Researcher: What surface does this antibody Fv cover on its target, a protein containing the transcriptional coactivator p15 (PC4) C-terminal domain?

The target sequence: MAGKEFSYEIVKQVAVLSKSPKGWTKEVNVISWNGGTPKYDIRDWTPDHSKMGKGVTLSVEEAVHLLKALQEENLL

The starting design: VH: QVQLQESGAGLVKPSETLSLTCGVAGGSAGYRYWSWIRQPPGKGLEWIGEISQKGITNYNPSLKSRVTISVDTSKSQFSLKLSSVTAADTAVYYCARDLFDPTSNIYISYWGQGTLVTVSS VL: DIQMTQSPSILSASVGDRVTITCRASQSVYEYLAWYQQKPGKAPTLVIYDASDLQSGVPSRFSGTESGTEFTLTISSLQPDDFATYYCQQQYDAPYTFGQGTKLEIK

Computed backbone of the complex, before any changes:
């Protein structure tokens, strides 16, 4: 229906992973897309969050698997 | 299936205000934002500015003092006003709508057909 | 403002040729670079976004690459439909400037 707007709500800002010189951020957020169940999301954003770049949306299960995988990499 | 159509006066007198609207037909899910771009005859493209779905504007600094982009949600229209025009503002004016679905990373860019506006003394 | 310098301004080529068009940014725009195709009397259409991502419906003979501030559009085997003017646009920092264009002509 042409009158229905796409919506999203950043329910929680989890982390800012990096920031470019012009203020674009790569963020981890919990987002509700169109009023749906909130999911983890990793993507680039403009400074005022007026635009979003490419990213991935992760279920809670996928986020847990990612956490375990990265812990095994000994990055610290 | 988004269709964009520019409309407005094709001839504007110097020092007056150029006023265009972009009518929107059809729609789809996803985050949307709107841009105005112009192209002087035989020359390249110049980005004028944009307005987000939430009404946040961003303008080319070279035009910022003269430009207003707005949205009328009751008419499904986006507008461009450019004040104090000169012959240098003669161009084909395009409206463009970008649609981004962040859940599938599908990006689509729609452009209107363009409308020539001539500034003539 | 970020300047986008596009070369060549005019490129003459034959059907079947591999052609390369280059766009150089005056400062880093990361991957935020689009390529548009414009035919006479028509609006531009998106070919490549994010430097290397092919827009849906665009033939796979089109590709984009990036090295530092230099971006390249390649058409691997030129077809008659590909003769047009091509523009790059940086989408990193407003104003979102375009290159001056490359007219791709039949030899």
């Amino acid at each position: 229906m042409a009158g229905k707007e796409f919506s999203y709500e950043i329910v929680k800002q989890v982390a800012v992973l990096s920031k470019s010189p012009k203020g674009w951020t790569k963020e981890v957020n919990v987002i509700s897309w169109n009023g749906g169940t909130p999911k983890y999301d990793i993507r680039d954003w403009t400074p005022d969050h007026s635009k979003m770049g490419k990213g991935v949306t992760l279920s809670v299960e996928e986020a847990v698997h990612l956490l375990k995988a990265l812990q095994e990499e000994n990055l610290l | 299936q988004v269709q964009l159509q520019e409309s407005g006066a094709g001839l504007v007198k110097p020092s007056e205000t150029l006023s265009l609207t972009c009518g929107v037909a059809g729609g789809s899910a996803g985050y949307r934002y709107w841009s105005w771009i112009r192209q002087p005859p035989g020359k390249g493209l110049e980005w004028i500015g944009e307005i987000s779905q939430k009404g946040i504007t961003n303008y080319n600094p070279s035009l910022k003092s003269r430009v207003t982009i707005s949205v009328d949600t009751s008419k499904s229209q986006f507008s461009l006003k450019l004040s104090s025009v000169t012959a240098a503002d003669t161009a084909v004016y395009y409206c463009a709508r970008d649609l981004f679905d962040p859940t599938s990373n599908i990006y689509i860019s729609y452009w209107g057909q363009g409308t020539l506006v001539t500034v003539s003394s | 403002d970020i300047q986008m310098t596009q070369s060549p301004s005019i490129l003459s080529a034959s059907v079947g040729d591999r052609v390369t068009i280059t766009c150089r940014a005056s400062q880093s725009v990361y991957e935020y670079l689009a390529w548009y195709q414009q035919k006479p009397g028509k609006a531009p259409t998106l070919v490549i976004y994010d430097a290397s991502d092919l827009q849906s419906g665009v033939p796979s003979r089109f590709s984009g690459t990036e090295s530092g501030t230099e971006f390249t559009l390649t058409i691997s085997s030129l077809q008659p439909d590909d003769f047009a003017t091509y523009y790059c646009q940086q989408q990193y920092d407003a104003p979102y400037t375009f290159g001056q264009g490359t007219k791709l002509e039949i030899k």

Modeller: It covers strands and adjoining loops that mix nonpolar side chains, such as target F6, W24, W33 and M52, with charged ones, such as target E5, K22, K51 and K54. All structures and outcomes here are computed, not measured. Binder residues are marked VH or VL and numbered sequentially along each chain.

Researcher: With the starting design as the current lead, what does VL Y96→F in CDR-L3 do?

Modeller: It is predicted to weaken binding. The tyrosine only grazes target K51, yet without its hydroxyl the antibody cannot be placed reliably on the target. So faint a contact does not explain the result, and the mutation is dropped.

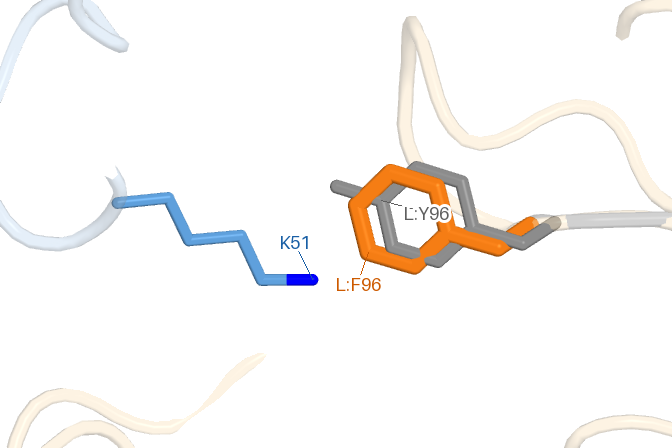
VL Y96→F beside target K51, with the old side chain in gray, the new one in orange and the target in blue. These views use one predicted model apiece and draw its polar contacts as dashes; a bond that most other predictions lack is treated as absent in the text.

Researcher: What about VL Y92→R, in the same loop?

Modeller: That comes out behind in the prediction. The tyrosine lies against target K22 and W24 and hydrogen-bonds to target S20 and the K22 backbone, while its own backbone bonds to target W24. The arginine variant has no dependable pose, plausibly because it trades a well-seated ring for a positive charge near a lysine. The tyrosine stays.

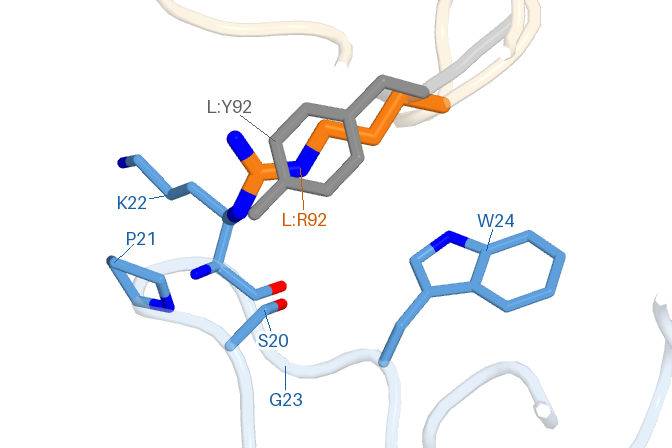
VL Y92→R with the target stretch from S20 to W24.

Researcher: And VH E50→R in CDR-H2 together with VL Y30→V in CDR-L1?

Modeller: Predicted binding is about the same, so neither is kept. VH E50 forms a salt bridge with target K51, whereas arginine rests against that lysine despite the like charge and hydrogen-bonds to target S50. The valine gives up the tyrosine's packing on target S20 and P21. New contacts elsewhere may compensate, including a salt bridge from VL E31 to target K54.

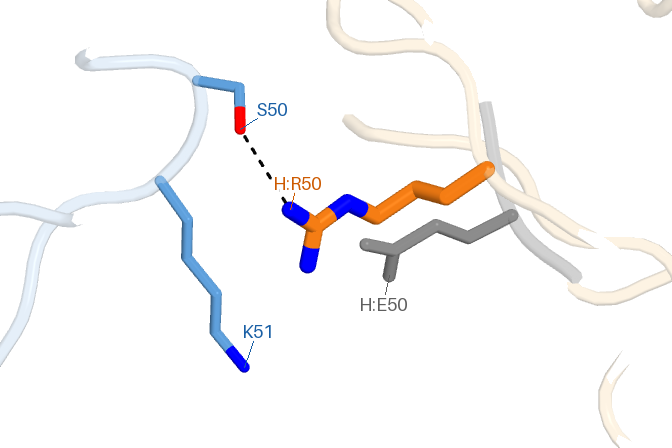
VH E50→R with target S50 and K51.

Researcher: How does VH P102→Y in CDR-H3 fare?

Modeller: It underperforms in silico and is set aside. The proline nestles against target F6, W33 and M52, with its backbone hydrogen-bonded to target R43. Tyrosine keeps the aromatic partners but loses the methionine and the hydrogen bond, which suggests that the compact ring and constrained backbone of proline fit this patch better.

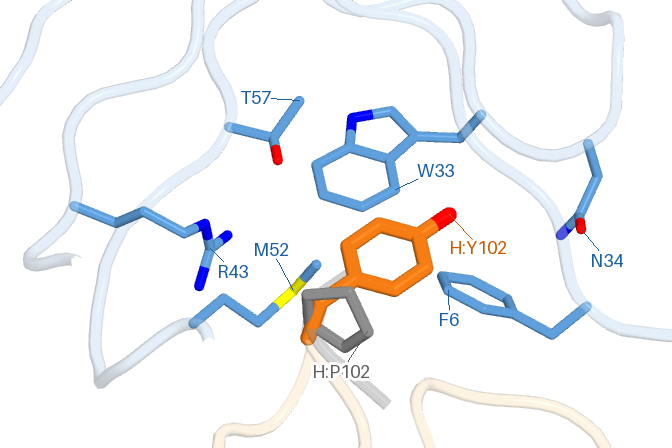
VH P102→Y among target F6, W33, R43 and M52.

Researcher: The next step pairs VH N105→H in CDR-H3 with VL Y96→I. What happens?

Modeller: It comes out roughly level in the prediction. The asparagine's hydrogen bond to the backbone of target G55 disappears, as does the tyrosine's light touch on target K51, and neither replacement holds a steady contact. Meanwhile VH S52 meets target S50 and VH N58 hydrogen-bonds to target D48, perhaps offsetting the losses. The current lead stands.

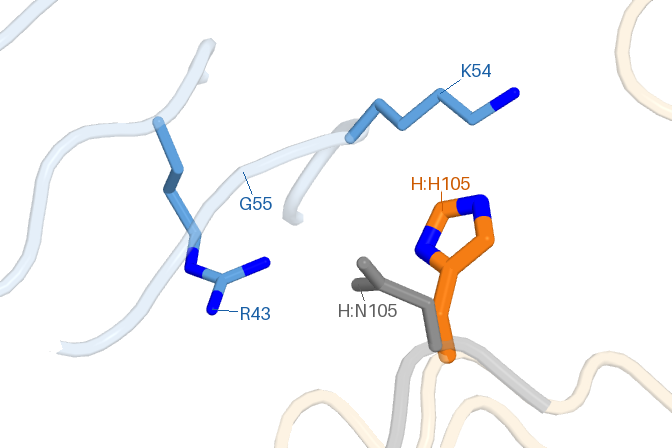
VH N105→H near target R43, K54 and G55.

Researcher: What does VH G30→D in CDR-H1 do?

Modeller: The variant is predicted to bind far more weakly and is discarded. The glycine just brushes target F6, and no trustworthy arrangement emerges with aspartate. There may be little room for a side chain, or the loop may need a backbone shape that glycine adopts most easily.

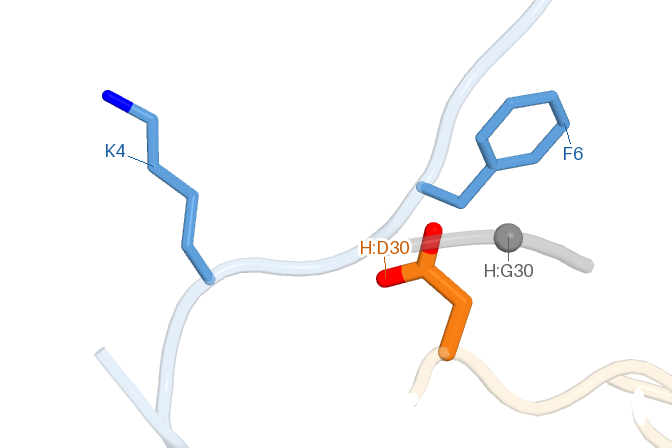
VH G30→D laid onto the earlier design's pose, near target K4 and F6.

Researcher: And VL Y30→Q combined with VL Y96→F?

Modeller: That pair comes out ahead in the prediction and becomes the current lead. Where the tyrosine lay against target S20 and P21, glutamine only skims S20, and VL F96 grazes target K51 as its predecessor did. VH S52 gains packing against target S50, while VH R32 loses its packing against target E5. These contacts do not readily explain the gain. Since VL Y96→F alone underperforms, the benefit presumably comes from the glutamine or from the combination.

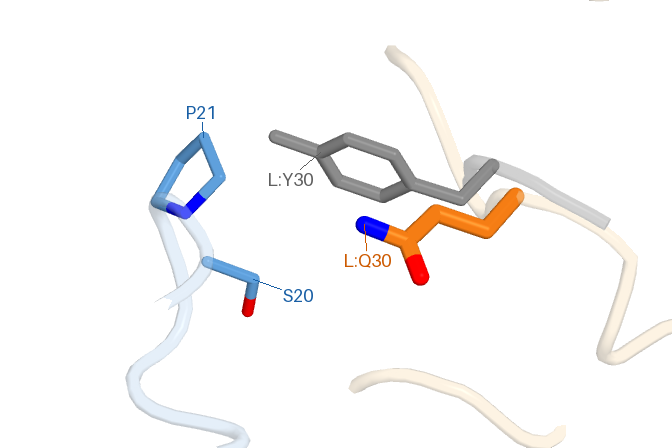
VL Y30→Q beside target S20 and P21.

Researcher: With both carried forward, what about VH Y31→A in CDR-H1?

Modeller: Predicted binding hardly changes, and the tyrosine is retained. It touches target F6, Y8 and M52 and hydrogen-bonds to the backbone of target S50, while alanine reaches only F6. A new hydrogen bond from VH K54 to the backbone of target Y8 may help. A residue with broad contacts can evidently still be replaceable.

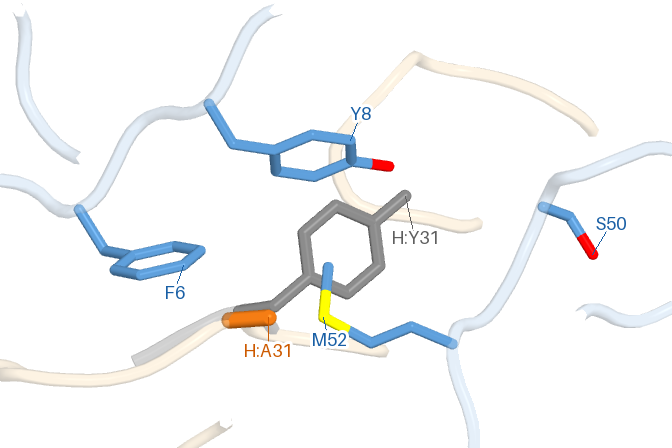
VH Y31→A with target F6, Y8, S50 and M52.

Researcher: What about its neighbours, VH R32→Y and VH Y33→F, together?

Modeller: They perform about as well as the current lead in silico and are not adopted. The arginine's salt bridge with target E5 gives way to a hydrogen bond and packing from tyrosine, possibly a fair exchange. VH F33 still leans on target K51, and VH Y31 now does too, so the hydroxyl of VH Y33 looks dispensable in this setting.

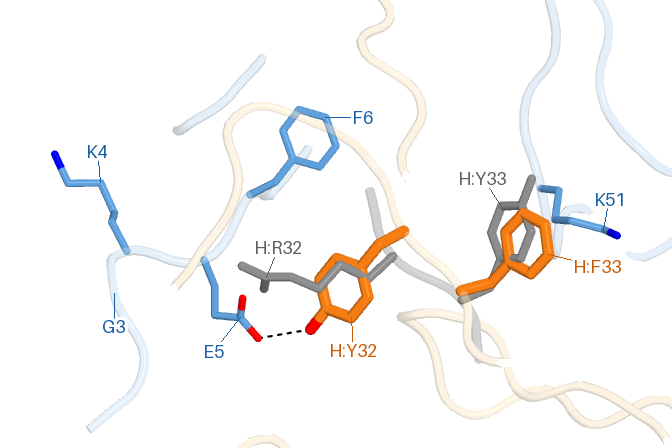
VH R32→Y and VH Y33→F with target E5, F6 and K51.

Researcher: How does VH G27→D, also in CDR-H1, turn out?

Modeller: It leaves predicted binding essentially unchanged. The glycine has a marginal contact with target G3, and aspartate has no lasting one, although VH R32 regains its packing against target E5. The position seems peripheral, and the glycine stays.

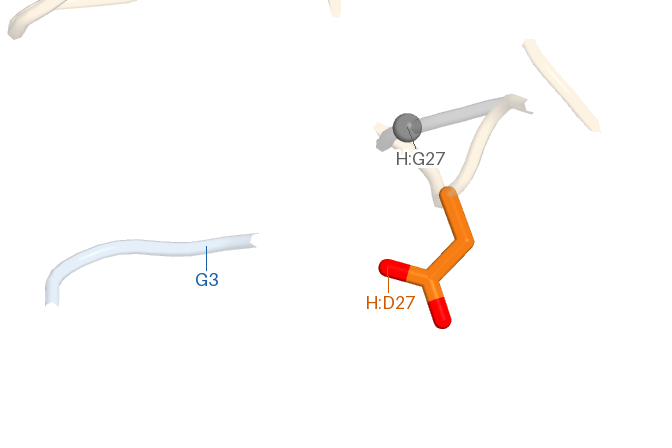
VH G27→D near target G3.

Researcher: And VH G30→S with VH R32→Y?

Modeller: This step falls far behind in the prediction, so neither is kept. In the current lead, the glycine brushes target F6 and the arginine pairs with target E5, but the variant cannot be positioned with confidence. I suspect the serine, because VH R32→Y is tolerated in another pairing and aspartate at VH position 30 is not. This step alone cannot separate them.

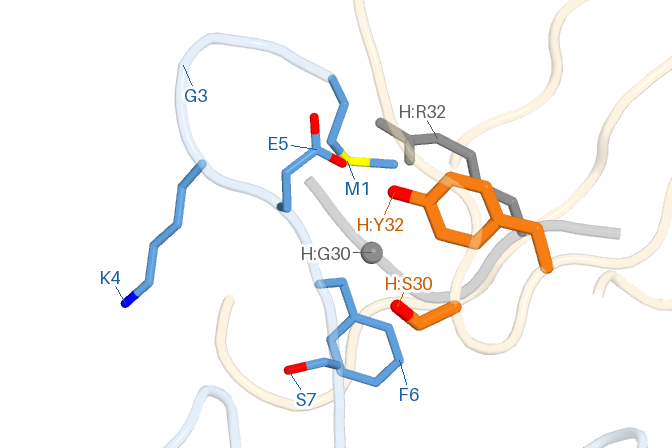
VH G30→S and VH R32→Y with target K4, E5, F6 and S7.

Researcher: What comes of VH S52→A in CDR-H2 plus VH P102→L?

Modeller: They are predicted to weaken binding greatly, and both are dropped. The serine rests on target S50 and the proline on the target patch of F6, W33 and M52. The new pose is too uncertain to read. Leucine is hydrophobic but lacks proline's backbone constraint, a possible cost it shares with tyrosine, though losing the serine may also matter.

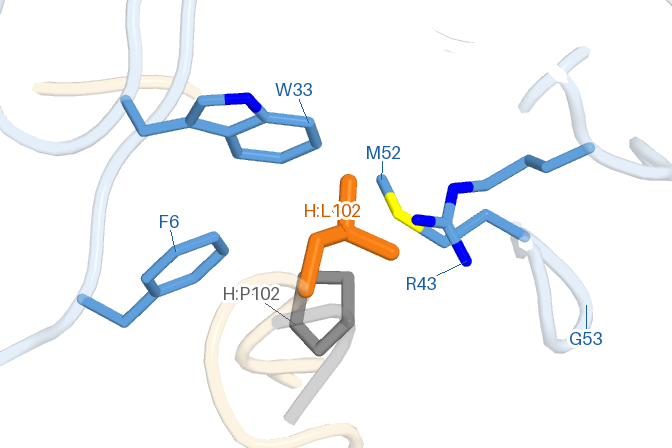
VH P102→L among target F6, W33, R43 and M52.

Researcher: What about VH G30→S with VH N105→G?

Modeller: The pair underperforms badly in silico and is not carried forward. VH G30 sits by target F6, while VH N105 lies against target K54 and bonds to the backbone of target G55. No reliable complex emerges after the change. Removing one glycine and adding another could disturb either loop, so the blame cannot be assigned.

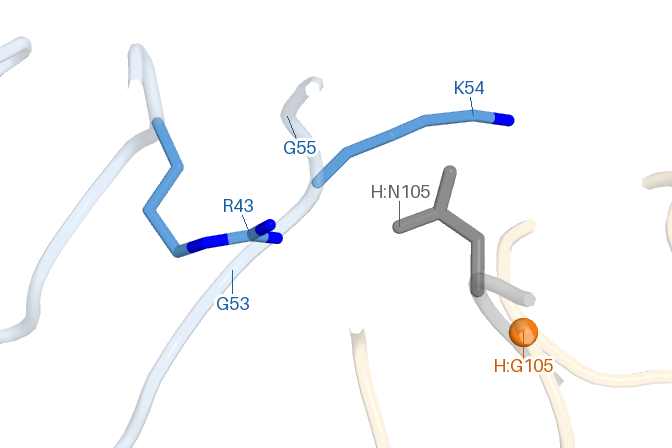
VH N105→G near target R43, G53, K54 and G55.

Researcher: How does VH K54→M in CDR-H2 do?

Modeller: It comes out far behind in the prediction, and the lysine stays. That lysine both packs against and hydrogen-bonds to target Y8, whereas the methionine variant has no clear placement. Methionine is similarly long and flexible but has no charged amine, so the polar tip may be what counts.

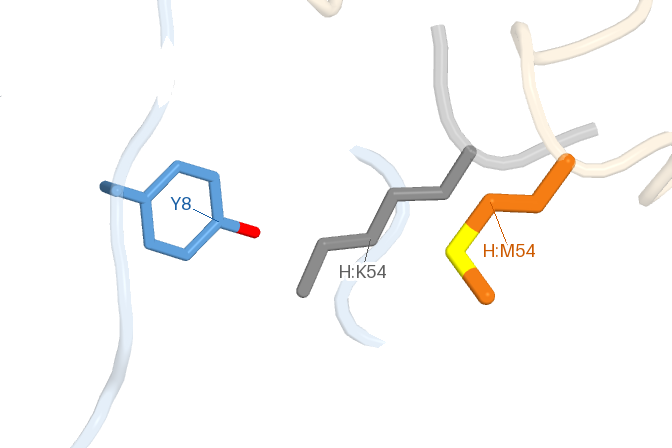
VH K54→M laid onto the earlier design's pose, beside target Y8.

Researcher: And VH N105→T on its own?

Modeller: It is predicted to bind much more weakly and is rejected. The asparagine engages target K54 and the G55 backbone, while threonine yields no credible pose. Losing the hydrogen bond is an incomplete explanation, since the earlier histidine variant loses it and stays level. Threonine's branching next to the backbone may suit the loop poorly, but those variants also differ in VL.

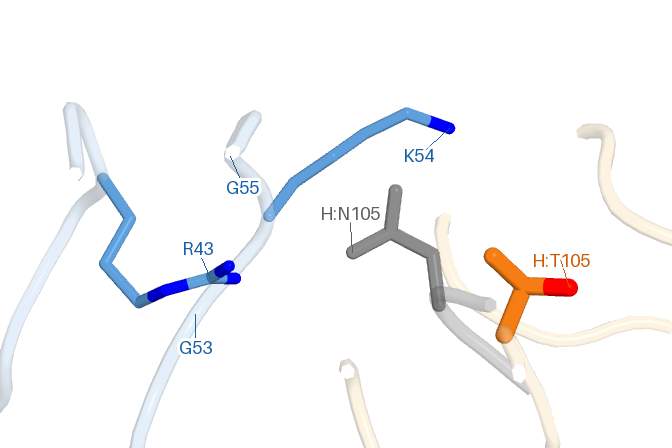
VH N105→T with target R43, G53, K54 and G55.

Researcher: What does VH Y33→V in CDR-H1 do?

Modeller: It is predicted to bind far more tightly and becomes the current lead. Valine rests against target K51, as tyrosine did. Around it, VH R32 gains packing against target E5, VH N58 hydrogen-bonds to target D48 and VL Y92 settles onto target S20, while VH K54 loses its packing against target Y8. The smaller side chain may let the whole Fv sit more snugly, which would fit the lack of gain in the pair containing the similarly bulky phenylalanine.

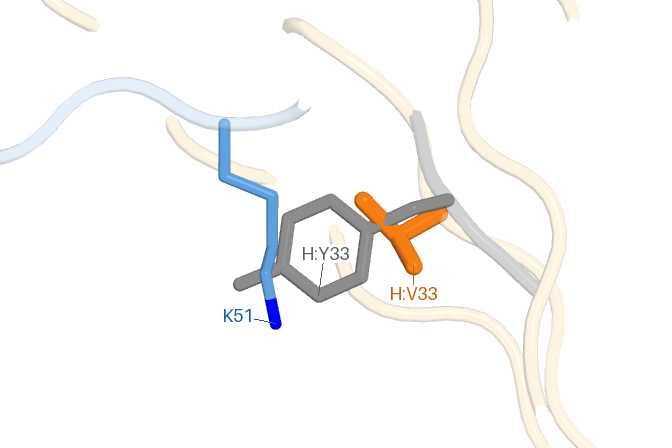
VH Y33→V beside target K51.

Researcher: Which design is best overall?

Modeller: The one carrying VH Y33→V, VL Y30→Q and VL Y96→F. It is predicted to bind far more tightly than the starting design, and its interface is modelled with confidence.

Its sequence: VH: QVQLQESGAGLVKPSETLSLTCGVAGGSAGYRVWSWIRQPPGKGLEWIGEISQKGITNYNPSLKSRVTISVDTSKSQFSLKLSSVTAADTAVYYCARDLFDPTSNIYISYWGQGTLVTVSS VL: DIQMTQSPSILSASVGDRVTITCRASQSVQEYLAWYQQKPGKAPTLVIYDASDLQSGVPSRFSGTESGTEFTLTISSLQPDDFATYYCQQQYDAPFTFGQGTKLEIK

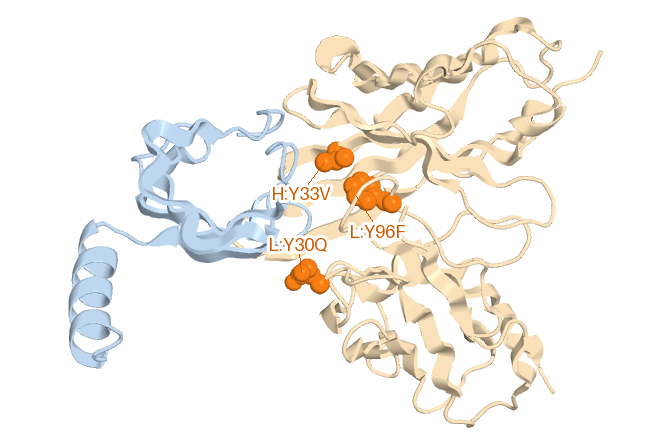
The whole final complex, with the target in pale blue, the binder in pale orange and the side chains that differ from the start as orange spheres.

Researcher: So what does this target want from a binder?

Modeller: The predictions favor nonpolar packing supported by complementary charges. VH P102 fits against target F6, W33 and M52, with VH F100 alongside on M52, while the rings of VL Y32 and VL Y92 cover target W24. Acidic VH E50, VL D53 and VL D93 pair with target K51, K54 and K22 respectively, and VH R32 pairs with target E5, though no step shows any of these salt bridges to be essential.

They also favor a small hydrophobic valine at VH 33, and glutamine at VL 30 together with phenylalanine at VL 96. Glycine at VH 30, lysine at VH 54 and asparagine at VH 105 look worth keeping, whereas VH 27 and VH 31 appear more forgiving. They argue against larger replacements for VH P102, arginine at VL 92, methionine at VH 54, threonine at VH 105 and VL Y96→F alone.